# Exploring a nanobody interface, swap by swap

The target is the cytosolic fatty-acid binding proteins domain-containing protein from Cordycipitaceae.

Target sequence: MSGVGGDPASPNTQASNKRFSSNHFGNIPNAISKKMQDVIIGKYRLSKTENFDAFLAEIGLGYIKRKLAQSTSPEITISRDGDRWTMVTSSALSTSQVSFVLGEDFAEDRQDGVSVTSRVTADENRSNTWTQTQKPGDGKDVTIVREFGDKELKVTSTVNGVTAHRVYVRV

Starting nanobody, numbered sequentially along the chain: QVQLVESGGGLVQPGRSLRLSCAASGYSSDLKTSAWYRQAPGKQRELVASIFRSGNINYADSVKGRFTISRDNGKNTVYLQMNSLKPEDTAVYYCNVNNNAYWGQGTQVTVSS

Co-folded model of the target and the binder:
């Protein structure tokens, strides 16, 4: 069942729609240091969740699908090849994969079956933080903020002001 | 591994048409999300057209009404029909199928002014 295996944004996967007007301060999308890559690249297992049922209800999942999604403990594996990032989300129910370049729009089939245009950007002030927007066109936009730390990935997902928090631990 | 081969590019005059093809091979027997991207010299690669697993289609504003994406699941092929071409459509065009991590070589489209 699509969308049931975890975080609606986890299967998927960026861009900055803003450019600096001057090249001496240029936006450095996709420029991730070796040390920061070590913080991001890896495997993560879901450890904690808060308000995820309300979030799933707001994106439109029915009761049965919400309970099924919440019964899984997905793992996320993040890797990089050149400027392309790959996020693989695996659970007992399904495996999905997305690949993207920071700052580029990409087409995404969410696990819940909704078709979105997505973009992932690195926060200019906090390069260990990714923001993903999912835009379904004729539905509700979703924002997912991922904060990568040495041992944890904190994921904040928001739709129509309804916010869920999920914490993954590095394994 | 999935391999992607883009073809159908060329040099054309403004107002003319081209049809691009993207052949997917390997273990990708089921085309779900498919998309065309382009990269003009000195610019960041951009998403041009998407056809989703559901059959829903989305276009960048700059090509809406002129370009048509389609796919043939029996041939594992995605197409981009490009009509009323403009000089600003000049770019290398790339496809991506099923969120494949790797790009093909692309196909050059040049619209001479």
């Amino acid at each position: 069942m699509s969308g049931v295996g975890g975080d609606p944004a986890s299967p998927n996967t960026q861009a900055s729609n803003k450019r600096f007007s001057s090249n001496h301060f240029g936006n450095i999308p996709n420029a991730i240091s070796k040390k920061m890559q070590d913080v991001i690249i890896g495997k993560y297992r879901l450890s904690k969740t808060e308000n995820f049922d309300a979030f799933l209800a707001e994106i439109g999942l029915g009761y049965i699908k919400r309970k099924l999604a919440q019964s899984t403990s997905p793992e996320i594996t993040i890797s990089r090849d050149g400027d392309r990032w790959t996020m693989v989300t695996s659970s007992a129910l399904s495996t999905s994969q997305v690949s993207f370049v920071l700052g580029e729009d990409f087409a995404e089939d969410r696990q819940d079956g909704v078709s979105v245009t997505s973009r992932v950007t690195a926060d200019e002030n906090r390069s260990n933080t990714w923001t993903q927007t999912q835009k379904p066109g004729d539905g509700k936009d979703v924002t997912i903020v991922r904060e990568f730390g040495d041992k944890e990935l904190k994921v904040t997902s928001t739709v129509n002001g309804v916010t869920a928090h999920r914490v993954y631990v590095r394994v | 591994q999935v391999q992607l081969v883009e073809s159908g590019g060329g040099l054309v005059q403004p107002g003319r048409s081209l049809r691009l093809s993207c052949a997917a091979s390997g273990y990708s027997s089921d085309l779900k999300t498919s998309a065309w991207y382009r990269q003009a010299p000195g610019k960041q690669r951009e998403l041009v057209a998407s056809i989703f697993r559901s059959g829903n289609i989305n276009y960048a504003d700059s090509v809406k009404g002129r370009f048509t994406i389609s796919r043939d699941n029996g041939k594992n092929t995605v197409y981009l029909q490009m009509n009323s071409l403009k000089p600003e459509d000049t770019a290398v065009y790339y496809c991506n199928v099923n969120n494949n991590a790797y790009w093909g070589q692309g196909t050059q489209v040049t619209v001479s002014s």

All structures and binding effects described here are computed predictions, not measurements.

## 1. N99E/A101G

What happens when the binder's CDR3 gains an acid and loses a methyl group? Computed binding goes down sharply, and the starting design remains the template, the best design so far.

In the template, N99 rests against target V98, and the A101 backbone hydrogen-bonds to target R84. The variant cannot be placed reliably. Added charge or a looser backbone could be responsible.

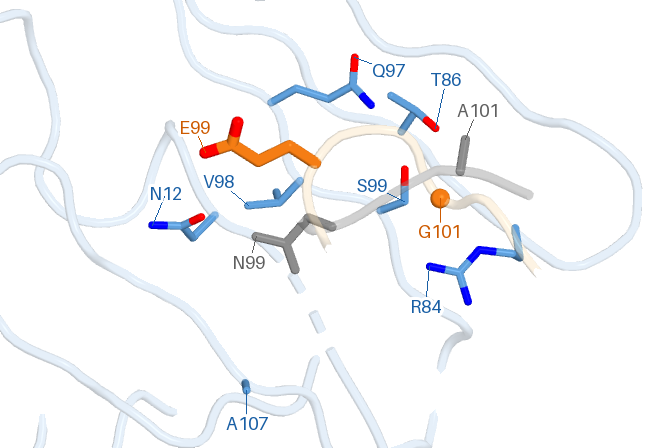
N99E/A101G laid onto the earlier pose near target R84, V98 and S99, with old side chains gray, new ones orange and target residues blue. Each close-up shows one of several predicted models, with close polar atoms joined by dashes; some don't hold up in repeat predictions, and the text doesn't count them.

## 2. S54M/N100S

How does methionine in CDR2 fare alongside serine in CDR3? The pair is predicted to diminish binding and is dropped.

Methionine lacks the hydroxyl that suits binder S54 to hydrogen bonding with target S115, and that bond disappears. Binder position 100 loses its faint contact with target R84 and S99. As the pose shifts, binder R53 gains a salt bridge to target D109 but loses its backbone bond there.

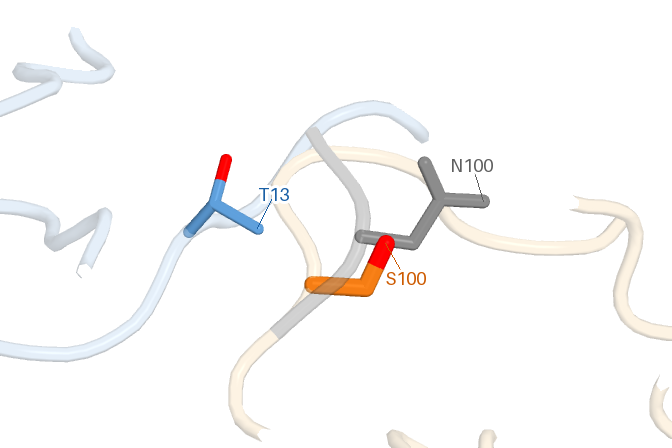
N100S, shown with target T13.

## 3. S29V

Does it matter if a CDR1 serine becomes a branched, nonpolar valine? The calculation disfavors it, so S29 stays.

Neither residue holds a contact with the target, which suggests an indirect effect through loop shape. In the shifted pose, binder N99 gains hydrogen bonds, but binder T33 and R45 stop packing against target A107 and E104, respectively.

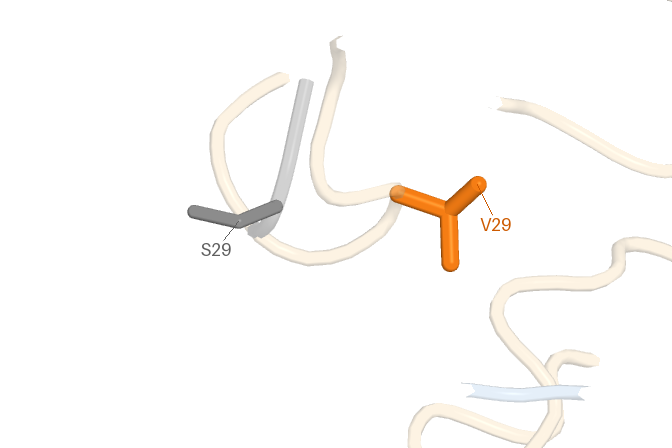
S29V with the old binder laid onto the new pose and no target residue near enough to draw.

## 4. K32Y/N98G

What about an aromatic ring in CDR1 and a glycine in CDR3? Computed binding goes up, and this variant becomes the template.

Binder K32 only grazed target D109, whereas Y32 lies against target P11, a natural pairing of rings. Binder position 98 makes no lasting contact either way. The pose shifts, letting binder Y37 engage target E104 and D105, and binder N56 hydrogen-bond to target S115. Either swap could account for the gain.

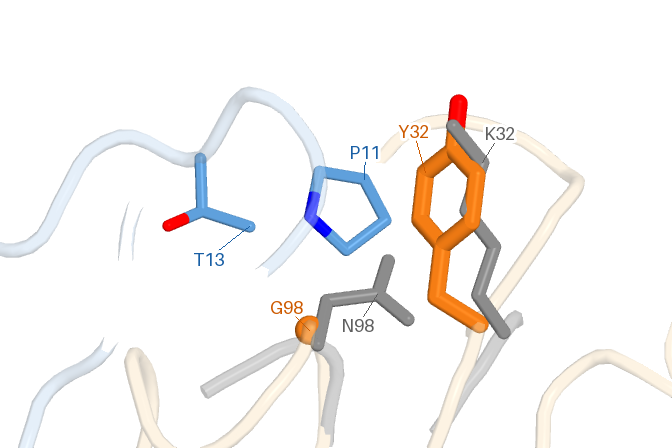
K32Y/N98G near target P11 and T13, with the old binder laid onto the new pose.

## 5. Y102F

What follows from removing the tyrosine hydroxyl at the end of CDR3? The swap is predicted to be harmless but brings no clear gain, so the template stands.

Binder Y102 brushed target A15 and S16, while F102 settles against target T13. The hydroxyl appears dispensable.

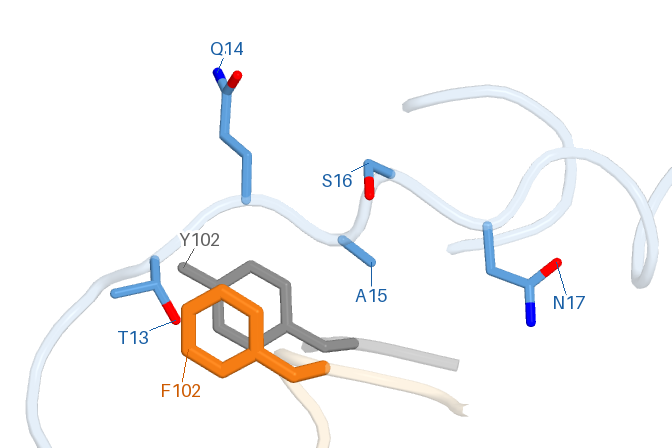
Y102F beside target T13 through N17.

## 6. T33A

How does the interface respond when a CDR1 threonine shrinks to alanine? The swap is predicted to boost binding and joins the template.

Binder T33 touched target A107 and hydrogen-bonded to D109. A33 fits against target A107 and E108 and bonds to D109 through its backbone. Binder N100 loses a bond to target A107, but binder N99 now pairs backbone to backbone with target S99. A smaller side chain plausibly lets the binder sit closer to these strands.

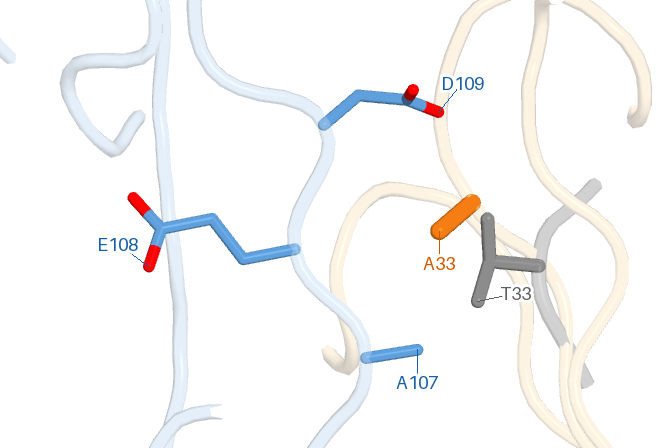
T33A against target A107, E108 and D109.

## 7. A33S/F52Y

What if CDR1 and CDR2 each gain a hydroxyl? Computed binding falls steeply, and neither swap is kept.

Binder S33 adds a hydrogen bond to target D109, and binder Y52 bonds to target T117 and the V116 backbone. Yet these binder residues stop packing on target E108 and D109, respectively, and binder N99 loses its backbone pairing with target S99. The new bonds apparently cannot repay the disturbed fit.

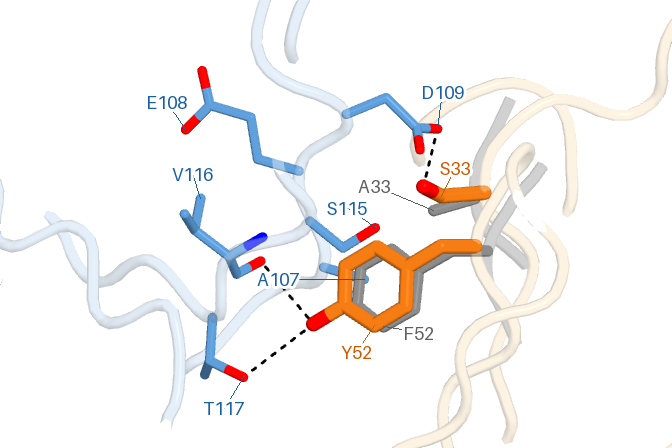
A33S/F52Y with target A107 through D109 and S115 through T117.

## 8. Y32K/A101V

What comes of restoring the CDR1 lysine while enlarging a CDR3 alanine? The calculation favors this variant, which becomes the template.

Binder A101 only skimmed the surface, but V101 packs along the target strand at Q97, V98 and S99. Binder position 32 trades a hydrogen bond to the target T95 backbone for a glancing contact with D109. Valine's larger nonpolar surface is a plausible explanation, though the swaps are not tested separately.

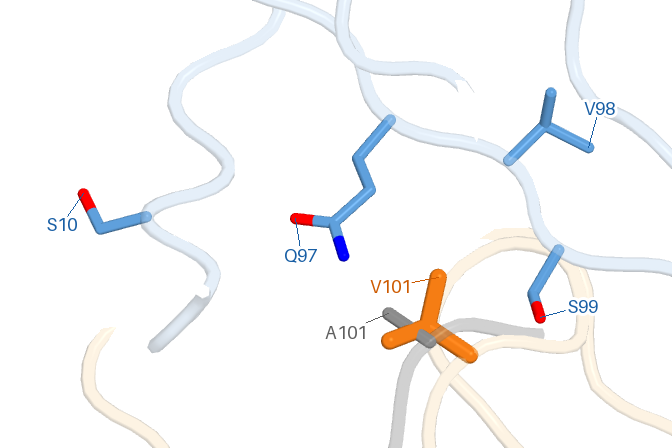
A101V with target S10, Q97, V98 and S99.

## 9. R53K/Y102F

Do conservative swaps in CDR2 and CDR3 make a difference? Computed binding hardly moves, and the template is unchanged.

Binder K53 keeps the hydrogen bond that R53 made to target D109. Because it comes from the backbone, either residue can supply it. Binder position 102 gives up only marginal contact with target S10 and N12.

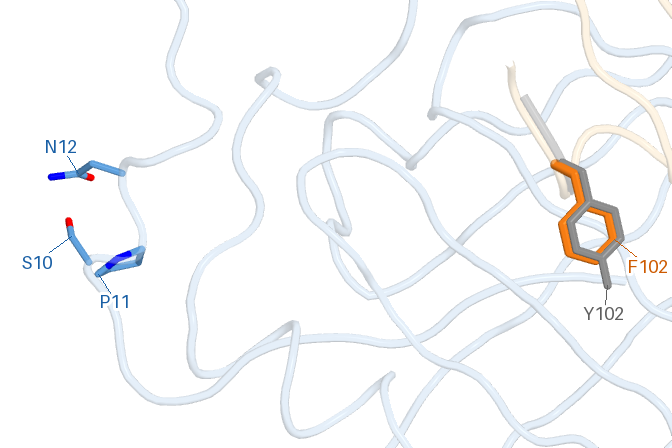
Y102F near target S10, P11 and N12.

## 10. K32G

What if the CDR1 lysine loses its side chain altogether? The swap is predicted to be neutral, and K32 stays.

Both residues merely graze target D109, so there seems little to lose. As the pose adjusts, binder A33 takes over packing on that aspartate from binder F52, and binder R53 forms a salt bridge with it.

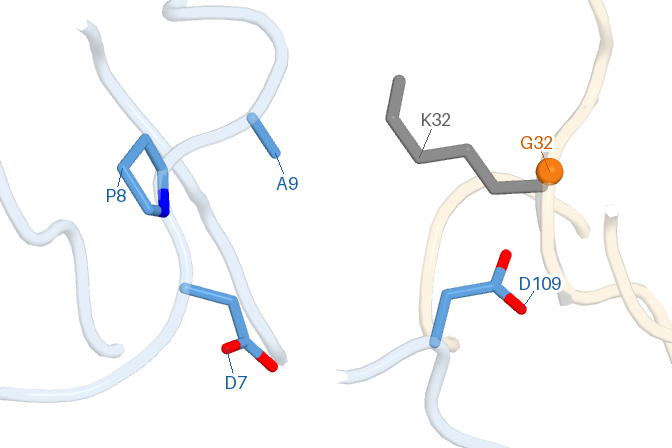
K32G with target D7, P8, A9 and D109.

## 11. F52D

How does aspartate do in place of the CDR2 phenylalanine? It is predicted to be very harmful and is discarded.

The ring of binder F52 spans target A107, E108, D109, S115 and V116. With aspartate, no dependable pose emerges. The likely cost is the loss of broad packing, compounded by a negative charge beside the target's acids.

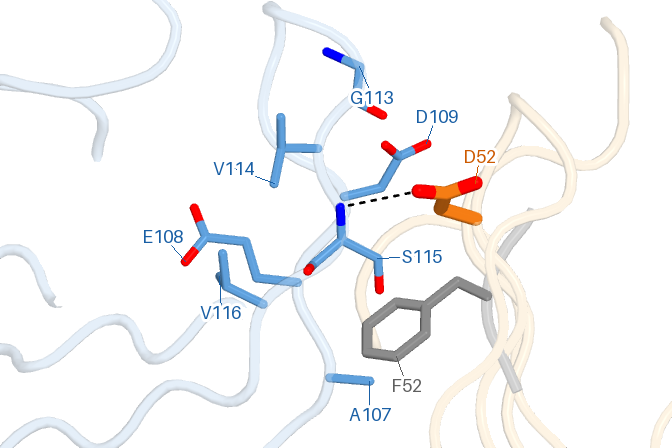
F52D among target A107 through D109 and G113 through V116.

## 12. F52Y/N100K

And tyrosine at that CDR2 position, paired with lysine in CDR3? The calculation strongly disfavors the pair, so the template holds.

Binder N100 hydrogen-bonded to target R84 and S99 and nestled against S99 and F106. The variant has no trustworthy pose to inspect. Lysine might be repelled by target R84, and tyrosine's hydroxyl might disturb the ring's fit, as suspected in variant 7. Neither effect is isolated.

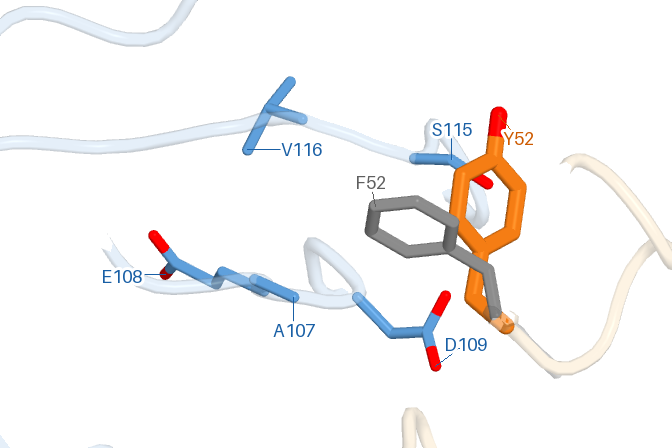
F52Y laid onto the earlier pose, with target A107, E108, D109, S115 and V116.

## 13. S29G

What does glycine do in place of the CDR1 serine tested earlier? Computed binding stays about level, and the template keeps S29.

Neither residue steadily touches the target. Taken with S29V, this suggests the loop accepts a small residue here more readily than a branched one.

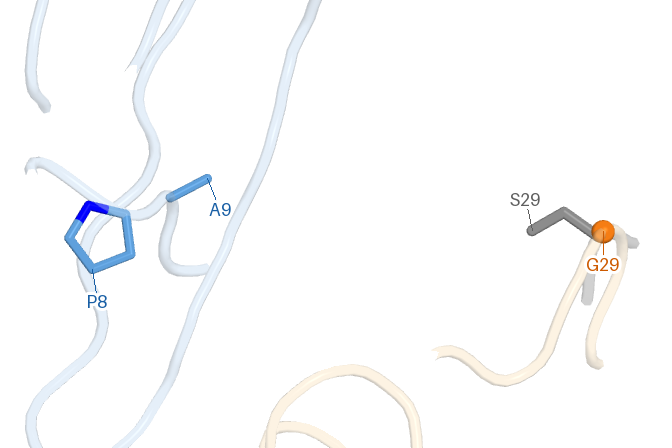
S29G near target P8 and A9.

## 14. S50V/Y102V

How do valines fare in CDR2 and at the end of CDR3? They are predicted to diminish binding greatly and are not carried forward.

Binder S50 only brushed target A107, as binder Y102 did target S10 and N12. Such light contacts do not explain why the variant lacks a convincing pose. The swaps may alter the nanobody's own shape.

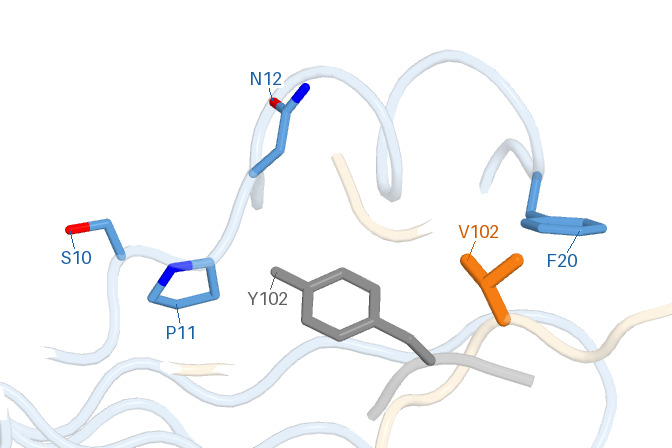
Y102V laid onto the earlier pose, with target S10, P11, N12 and F20.

## 15. A33K/Y102F

What if the CDR1 alanine becomes lysine while CDR3 again loses its tyrosine hydroxyl? Computed binding drops a long way, leaving the template as it was.

Binder A33 sat against target A107 and E108, and the variant finds no reliable placement. Y102F was tolerated earlier, so suspicion falls on lysine. Although its charge complements target E108 and D109, there is probably no room for it.

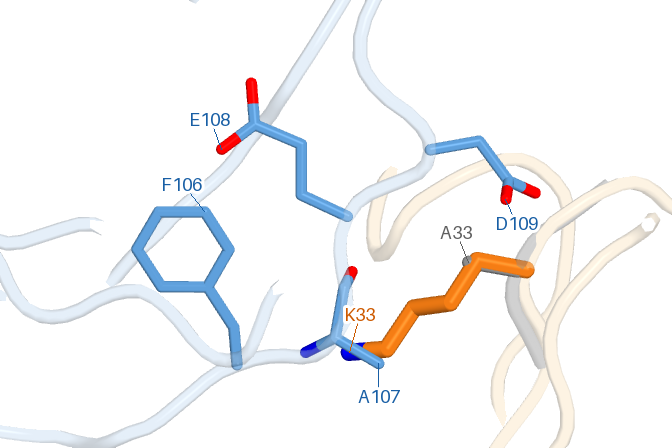
A33K laid onto the earlier pose, with target F106 through D109.

## 16. N56D/N100D

What happens when asparagines in CDR2 and CDR3 become aspartates? The variant is heavily disfavored by the calculation and is set aside.

Binder D56 retains the hydrogen bond to target S115. Binder D100 gains a salt bridge with target R84 but loses asparagine's contacts with target S99 and F106, and binder N99 and V101 also lose packing. Extra negative charge may suit this acid-rich surface poorly, even with a salt bridge on offer.

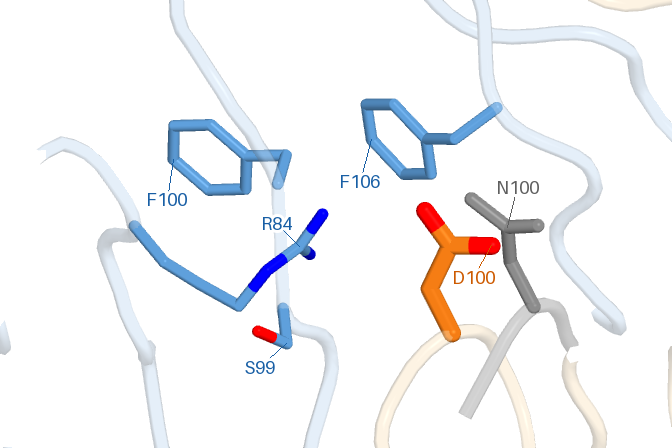
N100D with target R84, S99, F100 and F106.

## What this target wants from a binder

The best design is variant 8, which differs from the start by T33A/N98G/A101V. It is predicted to bind far better than the starting nanobody, and its interface is modelled with confidence.

Final sequence: QVQLVESGGGLVQPGRSLRLSCAASGYSSDLKASAWYRQAPGKQRELVASIFRSGNINYADSVKGRFTISRDNGKNTVYLQMNSLKPEDTAVYYCNVGNNVYWGQGTQVTVSS

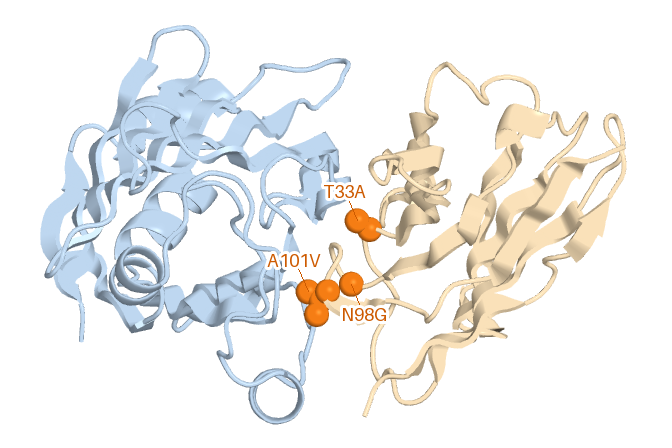
The whole final complex, with the target pale blue, the binder pale orange and side chains that differ from the start as orange spheres.

The predictions favor a close fit along the target's strands. Against target A107 through D109, that means a small alanine at binder position 33 and a phenylalanine ring at 52. Along target Q97 through S99, the favored CDR3 carries neutral, hydrogen-bonding N99 and N100 followed by nonpolar V101. The binder's G98 and V101 each arrived with another swap, so their separate contributions are uncertain.

Around this core, the binder's polar S54 and N56 hydrogen-bond to target S115. Its framework residues Y37, R45 and L47 cover target E104 through F106, and its W103 leans on target R84.

The calculations tolerate glycine at binder positions 29 and 32, lysine at 53 and phenylalanine at 102. They disfavor valine at 29 and aspartate at 52. Paired swaps also caution against a larger residue at 33, tyrosine at 52, methionine at 54, charges at 99 or 100, and S50V/Y102V. Overall, the predictions favor preserving snug packing and backbone hydrogen bonds over adding polar contacts at their expense.